User: What is the target, and where does the binder sit?

Model: The target is RecX, a bacterial regulator of the recombination protein RecA. The site is a mostly helical surface where arginines surround a hydrophobic patch.

User: Here are the sequences.

Target: MSFARKPARPRPPLNEPALYDYALKALGRRMRTEAELRRLLYPRVEPGPSGDHLVTTVLARLKEHGYLNDQSFAETYARLRQENEKLGQRAVRQKLAQKGVAAPTINEAVESRYAATDEEALARAHLERKRVRKPENEKETARVLRRLVAAGFSTSVIYKILRQWNVPDESLAALDNLDSSESLDE

Starting minibinder: MSREAQRRALRRLLEKVIEEPDFTEDDRAELDQMAEIIELFLASGSFSPESLNRILADALEEFKEEFEQ

Backbone model:
Amino acid sequence: MSFARKPARPRPPLNEPALYDYALKALGRRMRTEAELRRLLYPRVEPGPSGDHLVTTVLARLKEHGYLNDQSFAETYARLRQENEKLGQRAVRQKLAQKGVAAPTINEAVESRYAATDEEALARAHLERKRVRKPENEKETARVLRRLVAAGFSTSVIYKILRQWNVPDESLAALDNLDSSESLDE
Amino acid sequence: MSREAQRRALRRLLEKVIEEPDFTEDDRAELDQMAEIIELFLASGSFSPESLNRILADALEEFKEEFEQ
């Protein structure tokens, strides 16, 4: 993994106690994944194998002491994105992967969080929070389609929502199947 | 237009977008999903083929605009 390796202006590399304290302060400001913390620590040590070893040692101690835990991070992250932003699981998986969480950890946290979720209700809540109105034309429909895809909802849910918004009365359409094209036009 | 013909037309449009230099794997997955949704509408008859073509074109244009941002 390539991190920013720019030589810091003349500042001395941190020793182990100082690096550990630096890491603890960073974790106190916000929760972080192991990969995120590694990227923060790497510029503060001597470049090369001895610095790499020091970073690895500090990260291992933080994990041993319970200050660093990607499983807990993933579980909290998924809950907050679902509850506060009404995001679908695909978007959450992608963001966790970008933060360096391992795929098995992502799978466990996201499957657990989304197992009992009514995804259709979540997608509708997402649209309500964004004040998205029923689309009245193809351009608006395309915009809603793009939004729901970007929010991480499944194909079947997106299809269902858009179909229900843009399909005329199906019993009437069944009676007038040859003439119902006017309700599909525009 | 047959479902297969529309699917081929969509893939040709996607191929042009994919050639953009900052196109990512996540971008591809989003386009594939949009194409899948459009195929479901085609199969269901929920929109006319002309409406589906406009929705496709507009969705790809919106994708390109965000992609280029």

How do they meet?

Model: The binder's second helix lies across target Leu145, Val149, Thr155 and Tyr159, while its third runs from target Glu138 to Arg146. Residues numbered 90 and above are always the target's, and lower ones the binder's. All structures and binding changes here are computed predictions, not laboratory measurements. Each mutant is built on and compared with the reference, the best design so far.

User: Would Gln33 to Asn with Glu62 to Arg be expected to raise or lower binding?

Model: They are predicted to lower it sharply; no reliable complex emerges. Gln33, in the second helix, hydrogen-bonds to Arg90, Thr155 and the Phe153 backbone, which the shorter Asn may not reach. In the third helix, Arg would replace Glu62's salt bridge to Arg143 with like charges. Either could be responsible.

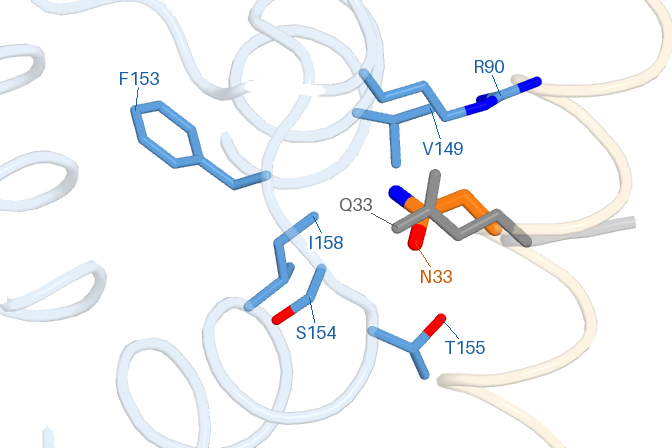
Gln33 to Asn on the reference pose near Arg90, Phe153 and Thr155, with the old side chain gray, the new orange and target residues blue. Here and below, any dashes link polar atoms that lie close in one sampled model; the description keeps to bonds found in a majority of the models.

User: How would you classify Glu36 to Ala, Ile37 to Ala, Ile38 to Val and Glu62 to Val together?

Model: Strongly affinity-reducing in the prediction, with no dependable pose. In the second helix, Glu36 rests on Thr155, Ile37 nestles against Leu145, Thr155 and Ile158, and Ile38 grazes Leu145. Trimming them probably hollows the interface, while Val62 cannot pair with Arg143.

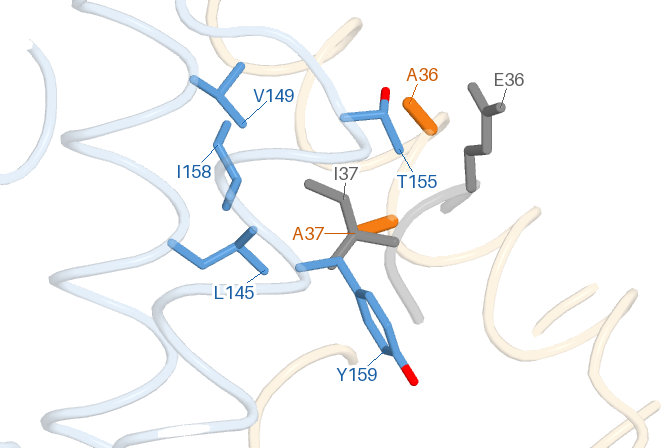
Ile37 to Ala and Glu36 to Ala on the reference pose, near Leu145, Thr155 and Ile158.

User: What is the verdict on Met1 to Val, Ile37 to Val, Leu40 to Lys and Gly45 to His?

Model: Very unfavourable; predicted binding falls and the placement becomes uncertain. Val shortens Ile37, and Lys adds charge where Leu40 meets Tyr159. Met1 and Gly45 lie in loops without lasting target contact, though losing glycine can strain a turn. No single cause stands out.

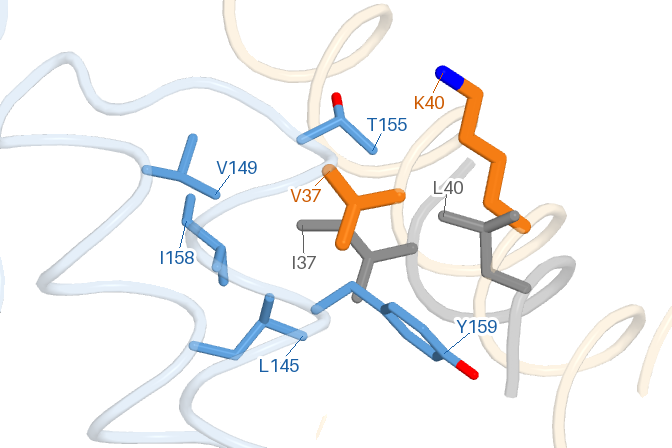
Ile37 to Val and Leu40 to Lys on the reference pose, near Leu145, Ile158 and Tyr159.

User: Do Glu30 to Asp and Glu36 to Ile help or hurt?

Model: They are predicted to hurt badly, leaving no trustworthy pose. Glu30, in the second helix, forms a salt bridge with Arg146 and leans on Val149. Asp keeps the charge with less reach, and Ile puts a branched, nonpolar group beside Thr155. Either may matter.

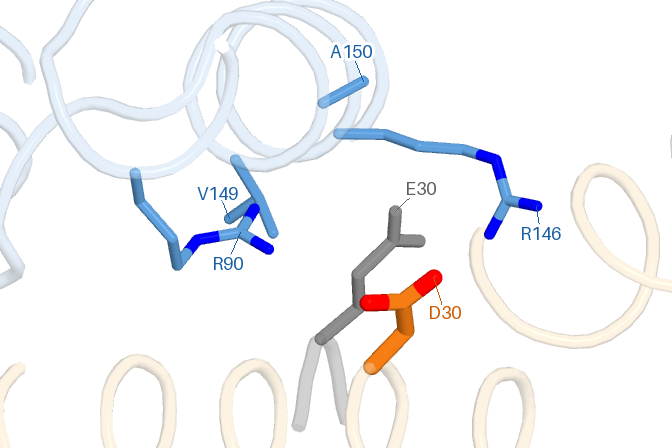
Glu30 to Asp, with Arg146 and Val149.

User: Is Ser48 to Pro good or bad news for predicted binding?

Model: Bad news: modelled binding suffers greatly, and the complex is unresolved. Ser48 has no persistent target contact, so contacts don't explain this. Proline may restrict the loop connecting the second and third helices.

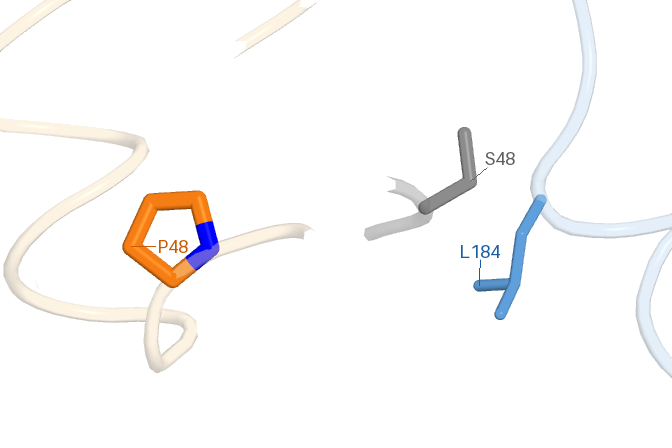
Ser48 to Pro on the reference pose, with Leu184.

User: Is Ile55 to Thr predicted to raise or lower binding?

Model: It is expected to lower it steeply, with no convincing pose. Ile55, in the third helix, fits against Glu138, Thr141 and Ala142. Thr is similarly branched but smaller and polar, so it probably fills that spot poorly.

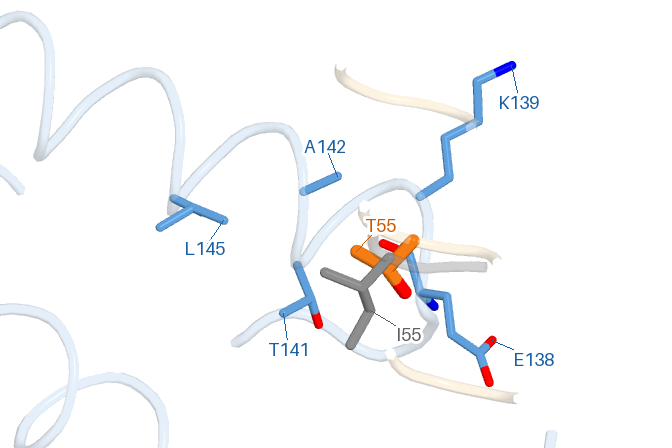
Ile55 to Thr on the reference pose, near Glu138, Thr141 and Ala142.

User: How do you classify Asp26 to Glu, Gln33 to Ser, Glu36 to Lys and Glu62 to Lys?

Model: Heavily affinity-reducing, by prediction, and the binder finds no settled position. Asp26, in the second helix, touches Gln94, and Glu lengthens it. Ser probably cannot span Gln33's hydrogen bonds, while the lysines reverse charges beside Thr155 and Arg143 on an already positive surface. Their effects cannot be separated.

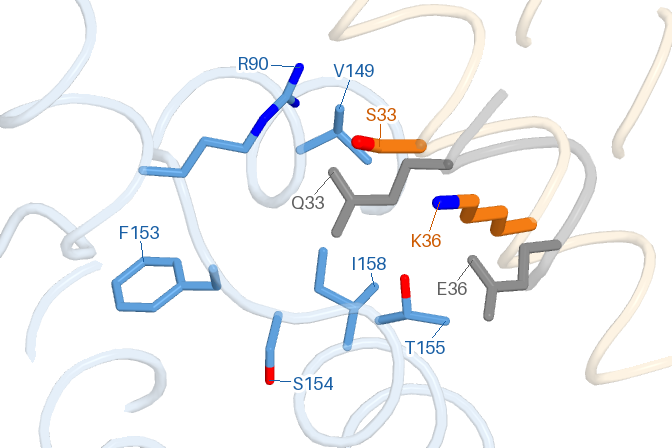
Gln33 to Ser and Glu36 to Lys on the reference pose, near Arg90, Phe153 and Thr155.

User: What verdict does Glu30 to Gln get?

Model: Favourable; predicted binding goes up, and this mutant becomes the reference. The salt bridge to Arg146 becomes a hydrogen bond, the Val149 contact stays, and binder Arg54 gains a salt bridge with Glu138. Gln keeps Glu's length and may sit more comfortably beside nonpolar Val149 without a charge.

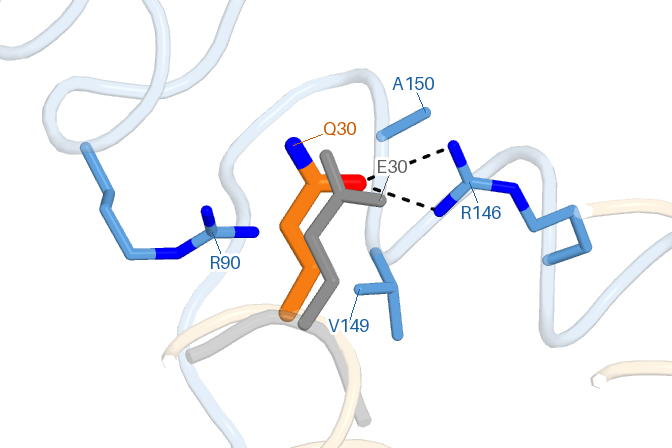
Glu30 to Gln, with Arg146 and Val149.

User: Do Ala29 to Ser, Ser44 to Glu, Phe47 to Trp and Arg54 to Lys help or hurt?

Model: They help in the prediction, and all are carried forward. At the second helix's end, Ser44 only brushes Tyr159, whereas Glu lies against Arg163, plausibly a good charge match. Ser29 newly grazes Arg90. In the loop, Trp47 keeps Phe's contact with Asn166 but loses Val167. Lys54, in the third helix, still touches Glu138 without the salt bridge. The credit belongs to the set.

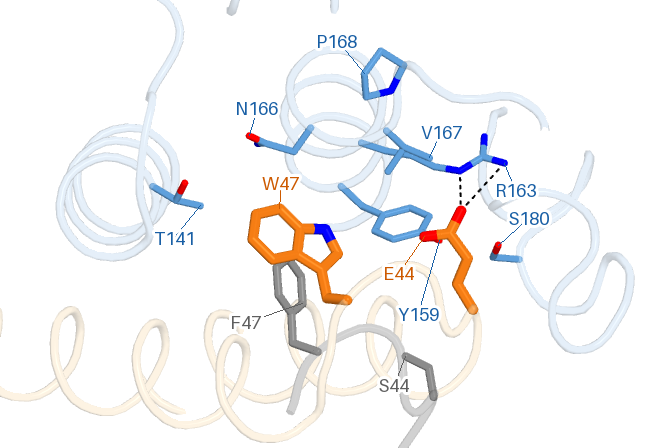
Phe47 to Trp and Ser44 to Glu, with Tyr159, Arg163 and Asn166.

User: Is Met34 to Ile good or bad news?

Model: Bad news: computed binding declines. From the second helix, Met34 reaches Leu145, Arg146 and Val149. Ile loses Arg146, although binder Asp58 gains contact with Lys139. A long, flexible chain seems to fit better here than a branched one.

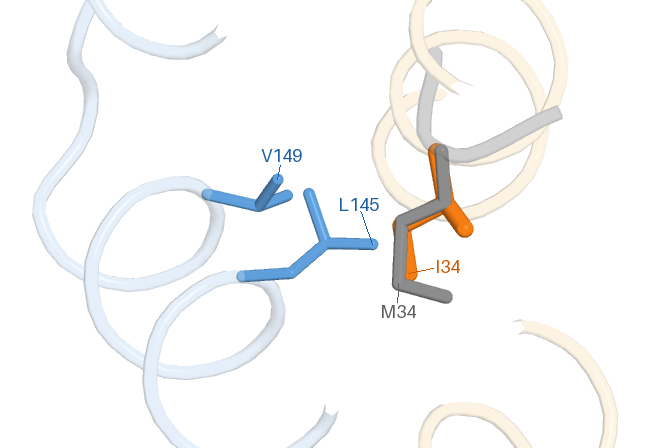
Met34 to Ile, with the reference binder laid onto the new pose, near Leu145 and Val149.

User: Would Ile55 to Leu with Glu62 to Lys be expected to raise or lower binding?

Model: Lower it greatly, by prediction. Leu55 keeps Ala142 but leaves Glu138 and Thr141, and Lys62 loses Arg143, probably through repulsion. The hydrogen bonds from Gln30 to Arg146 and Glu36 to Thr155 also disappear. New contacts of Glu44 with Tyr159 and Trp47 with Thr141 evidently don't compensate.

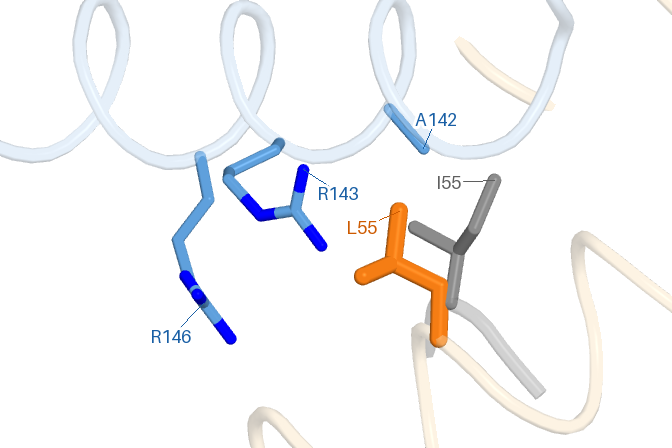
Ile55 to Leu, with the reference binder laid onto the new pose, near Ala142, Arg143 and Arg146.

User: How would you classify Arg3 to Glu, Glu36 to Lys, Ile38 to Met and Glu66 to Leu?

Model: Strongly affinity-reducing, as modelled. Lys36 loses the hydrogen bond to Thr155, Met38 only skims Leu145 where Ile sat firmly, and Leu66, in the third helix, gives up a salt bridge to Arg146. Binder Ser51 also leaves Glu138, though Asp58 engages Lys139. Position 3, in the first helix, stays clear of the target. The loss is plausibly shared.

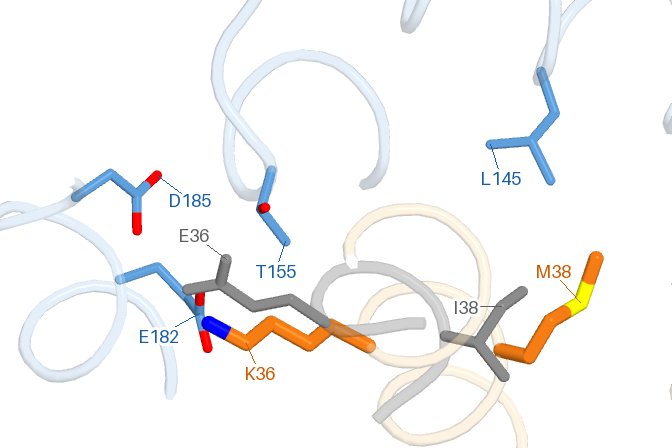
Glu36 to Lys and Ile38 to Met, with Leu145 and Thr155.

User: What is the verdict on Gln30 to Leu, Glu44 to Leu, Ile55 to Arg and Ala59 to Val?

Model: Very unfavourable; predicted binding drops, with no credible pose. Leu30 cannot hydrogen-bond to Arg146, and Leu44 removes the acid beside Arg163. In the third helix, Arg55 and Val59 may crowd Ala142, which both original residues touch. Any could contribute.

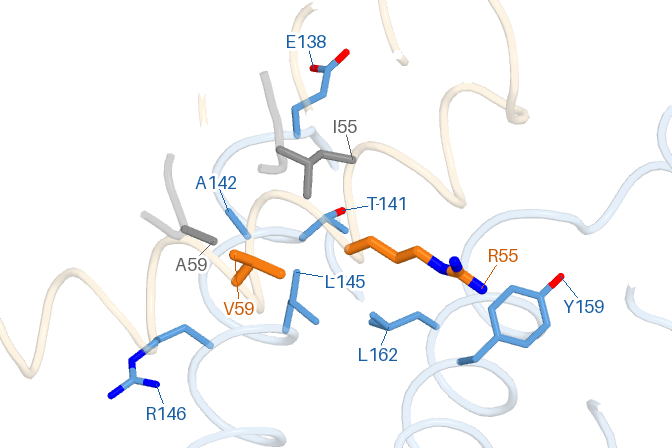
Ile55 to Arg and Ala59 to Val on the reference pose, near Glu138, Thr141 and Ala142.

User: Does Ala43 to Trp help or hurt?

Model: It is expected to hurt severely, and the binder's position becomes unclear. Ala43, late in the second helix, has no regular target contact, so the cause is uncertain. The bulky ring might clash or disturb the fold.

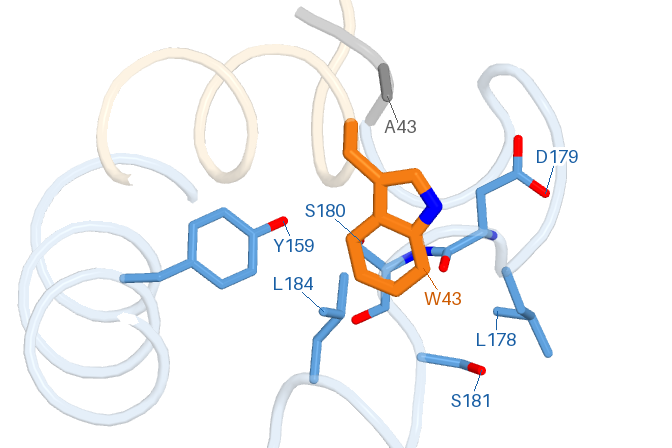
Ala43 to Trp on the reference pose, near Tyr159, Ser180 and Leu184.

User: Is Glu44 to Lys good or bad news?

Model: Bad news: predicted binding falls a long way. Glu44 lies against Arg163, while Lys makes only glancing contact with it and Tyr159. Trp47 gains Thr141, but repulsion between Lys44 and Arg163 probably dominates.

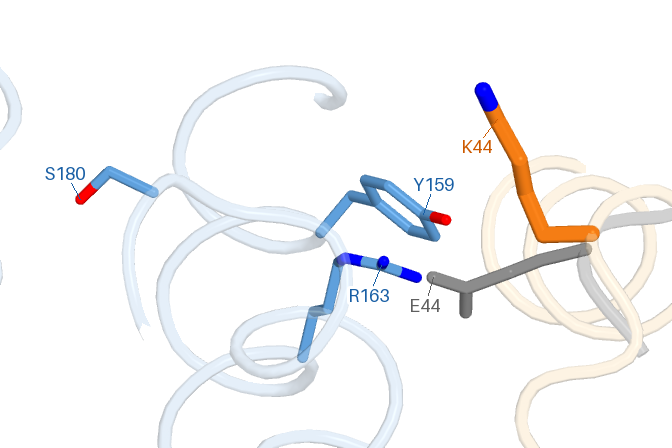
Glu44 to Lys, with Tyr159 and Arg163.

User: Is Ile37 to Glu expected to raise or lower binding?

Model: Lower it drastically, as modelled; no reliable complex forms. Ile37 sits among Leu145, Thr155 and Ile158, where Glu would presumably bury an unpaired charge. Even a positive target needs nonpolar partners for its nonpolar patch.

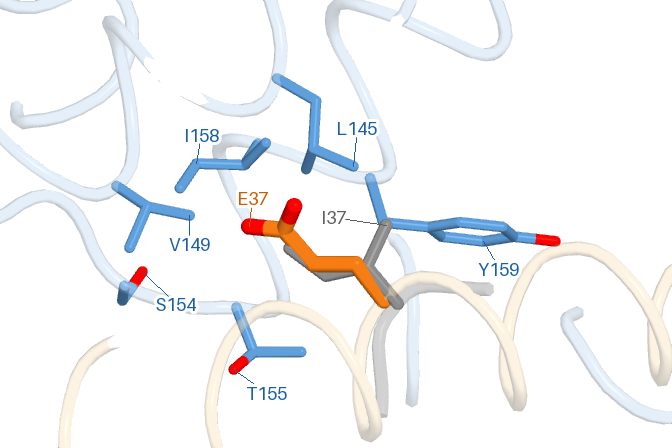
Ile37 to Glu on the reference pose, near Leu145, Thr155 and Ile158.

User: How do you classify Phe41 to Leu with Asp58 to Ile?

Model: Affinity-enhancing in the prediction, making this the new reference. In the second helix, Leu41 keeps Phe's contacts with Tyr159, Leu162 and Arg163. In the third, Asp58 only grazes Glu138, Lys139 and Ala142, whereas Ile settles against them. Glu44, Trp47 and Ala59 gain contacts, while Gln30 and Glu36 lose their hydrogen bonds. Added nonpolar packing is a plausible cause, but neither mutation appears alone.

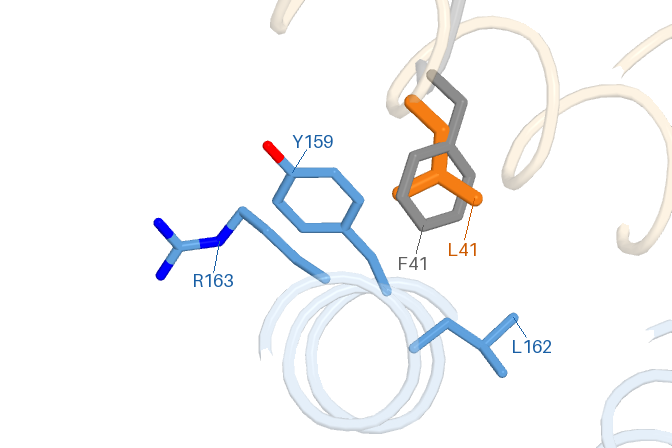
Phe41 to Leu, with Tyr159, Leu162 and Arg163.

User: What verdict would you give Ile37 to Val with Leu40 to Lys?

Model: Neutral; predicted binding is about flat, so the reference stays. Val37 loses Tyr159 but keeps Leu145, Thr155 and Ile158. Lys40 touches Tyr159 and adds Thr155, probably through its hydrocarbon stem, and Glu36 regains its hydrogen bond to Thr155. The earlier loss involving this pair may therefore reflect Met1 to Val, Gly45 to His or the different background.

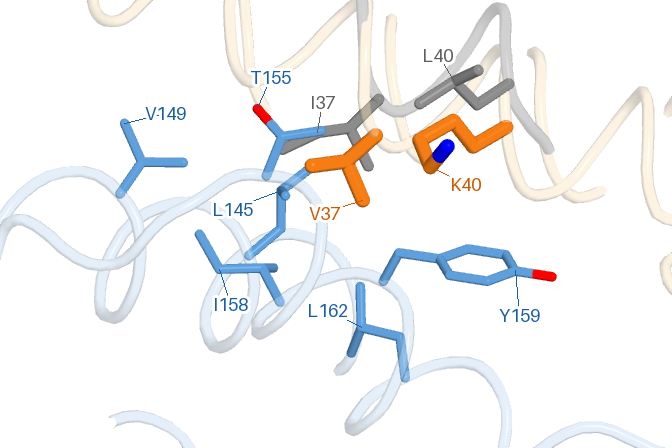
Ile37 to Val and Leu40 to Lys, with Leu145, Thr155, Ile158 and Tyr159.

User: Which design is best overall?

Model: The current reference, predicted to bind far better than the start, with a confidently modelled interface. It carries Ala29 to Ser, Glu30 to Gln, Phe41 to Leu, Ser44 to Glu, Phe47 to Trp, Arg54 to Lys and Asp58 to Ile.

Its sequence is: MSREAQRRALRRLLEKVIEEPDFTEDDRSQLDQMAEIIELLLAEGSWSPESLNKILAIALEEFKEEFEQ

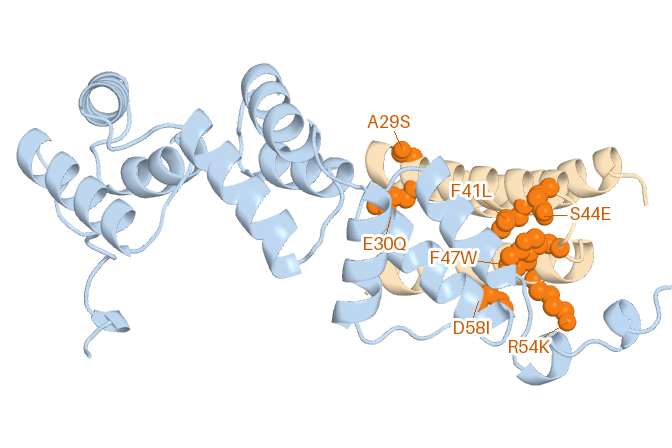
The whole final complex, with the target pale blue, the binder pale orange and side chains that differ from the start as orange spheres.

User: What does this target want from a binder?

Model: The predictions favor a nonpolar centre with polar and acidic edges. Met34, Ile37 and Leu41 cover the patch running from target Leu145 and Val149 to Tyr159 and Leu162, with Val37 tolerated alongside Lys40 in the final background. Ile55 and Ile58 pack around Ala142, and Trp47 meets Thr141 and Asn166.

Around these, they favor neutral Gln30 beside Val149, Gln33 hydrogen-bonding to Thr155 and the Phe153 backbone, and acids facing arginines: Asp26 at Arg90, Glu44 at Arg163, and Glu62 and Glu66 at Arg143 and Arg146. Several of these preferences rest on combined mutations.

They disfavor charge at 37, Thr at 55, Ile at 34, Lys at 44 and probably positive charge at 62. Trp at 43 and Pro at 48 are also best avoided, even though neither position steadily touches the target.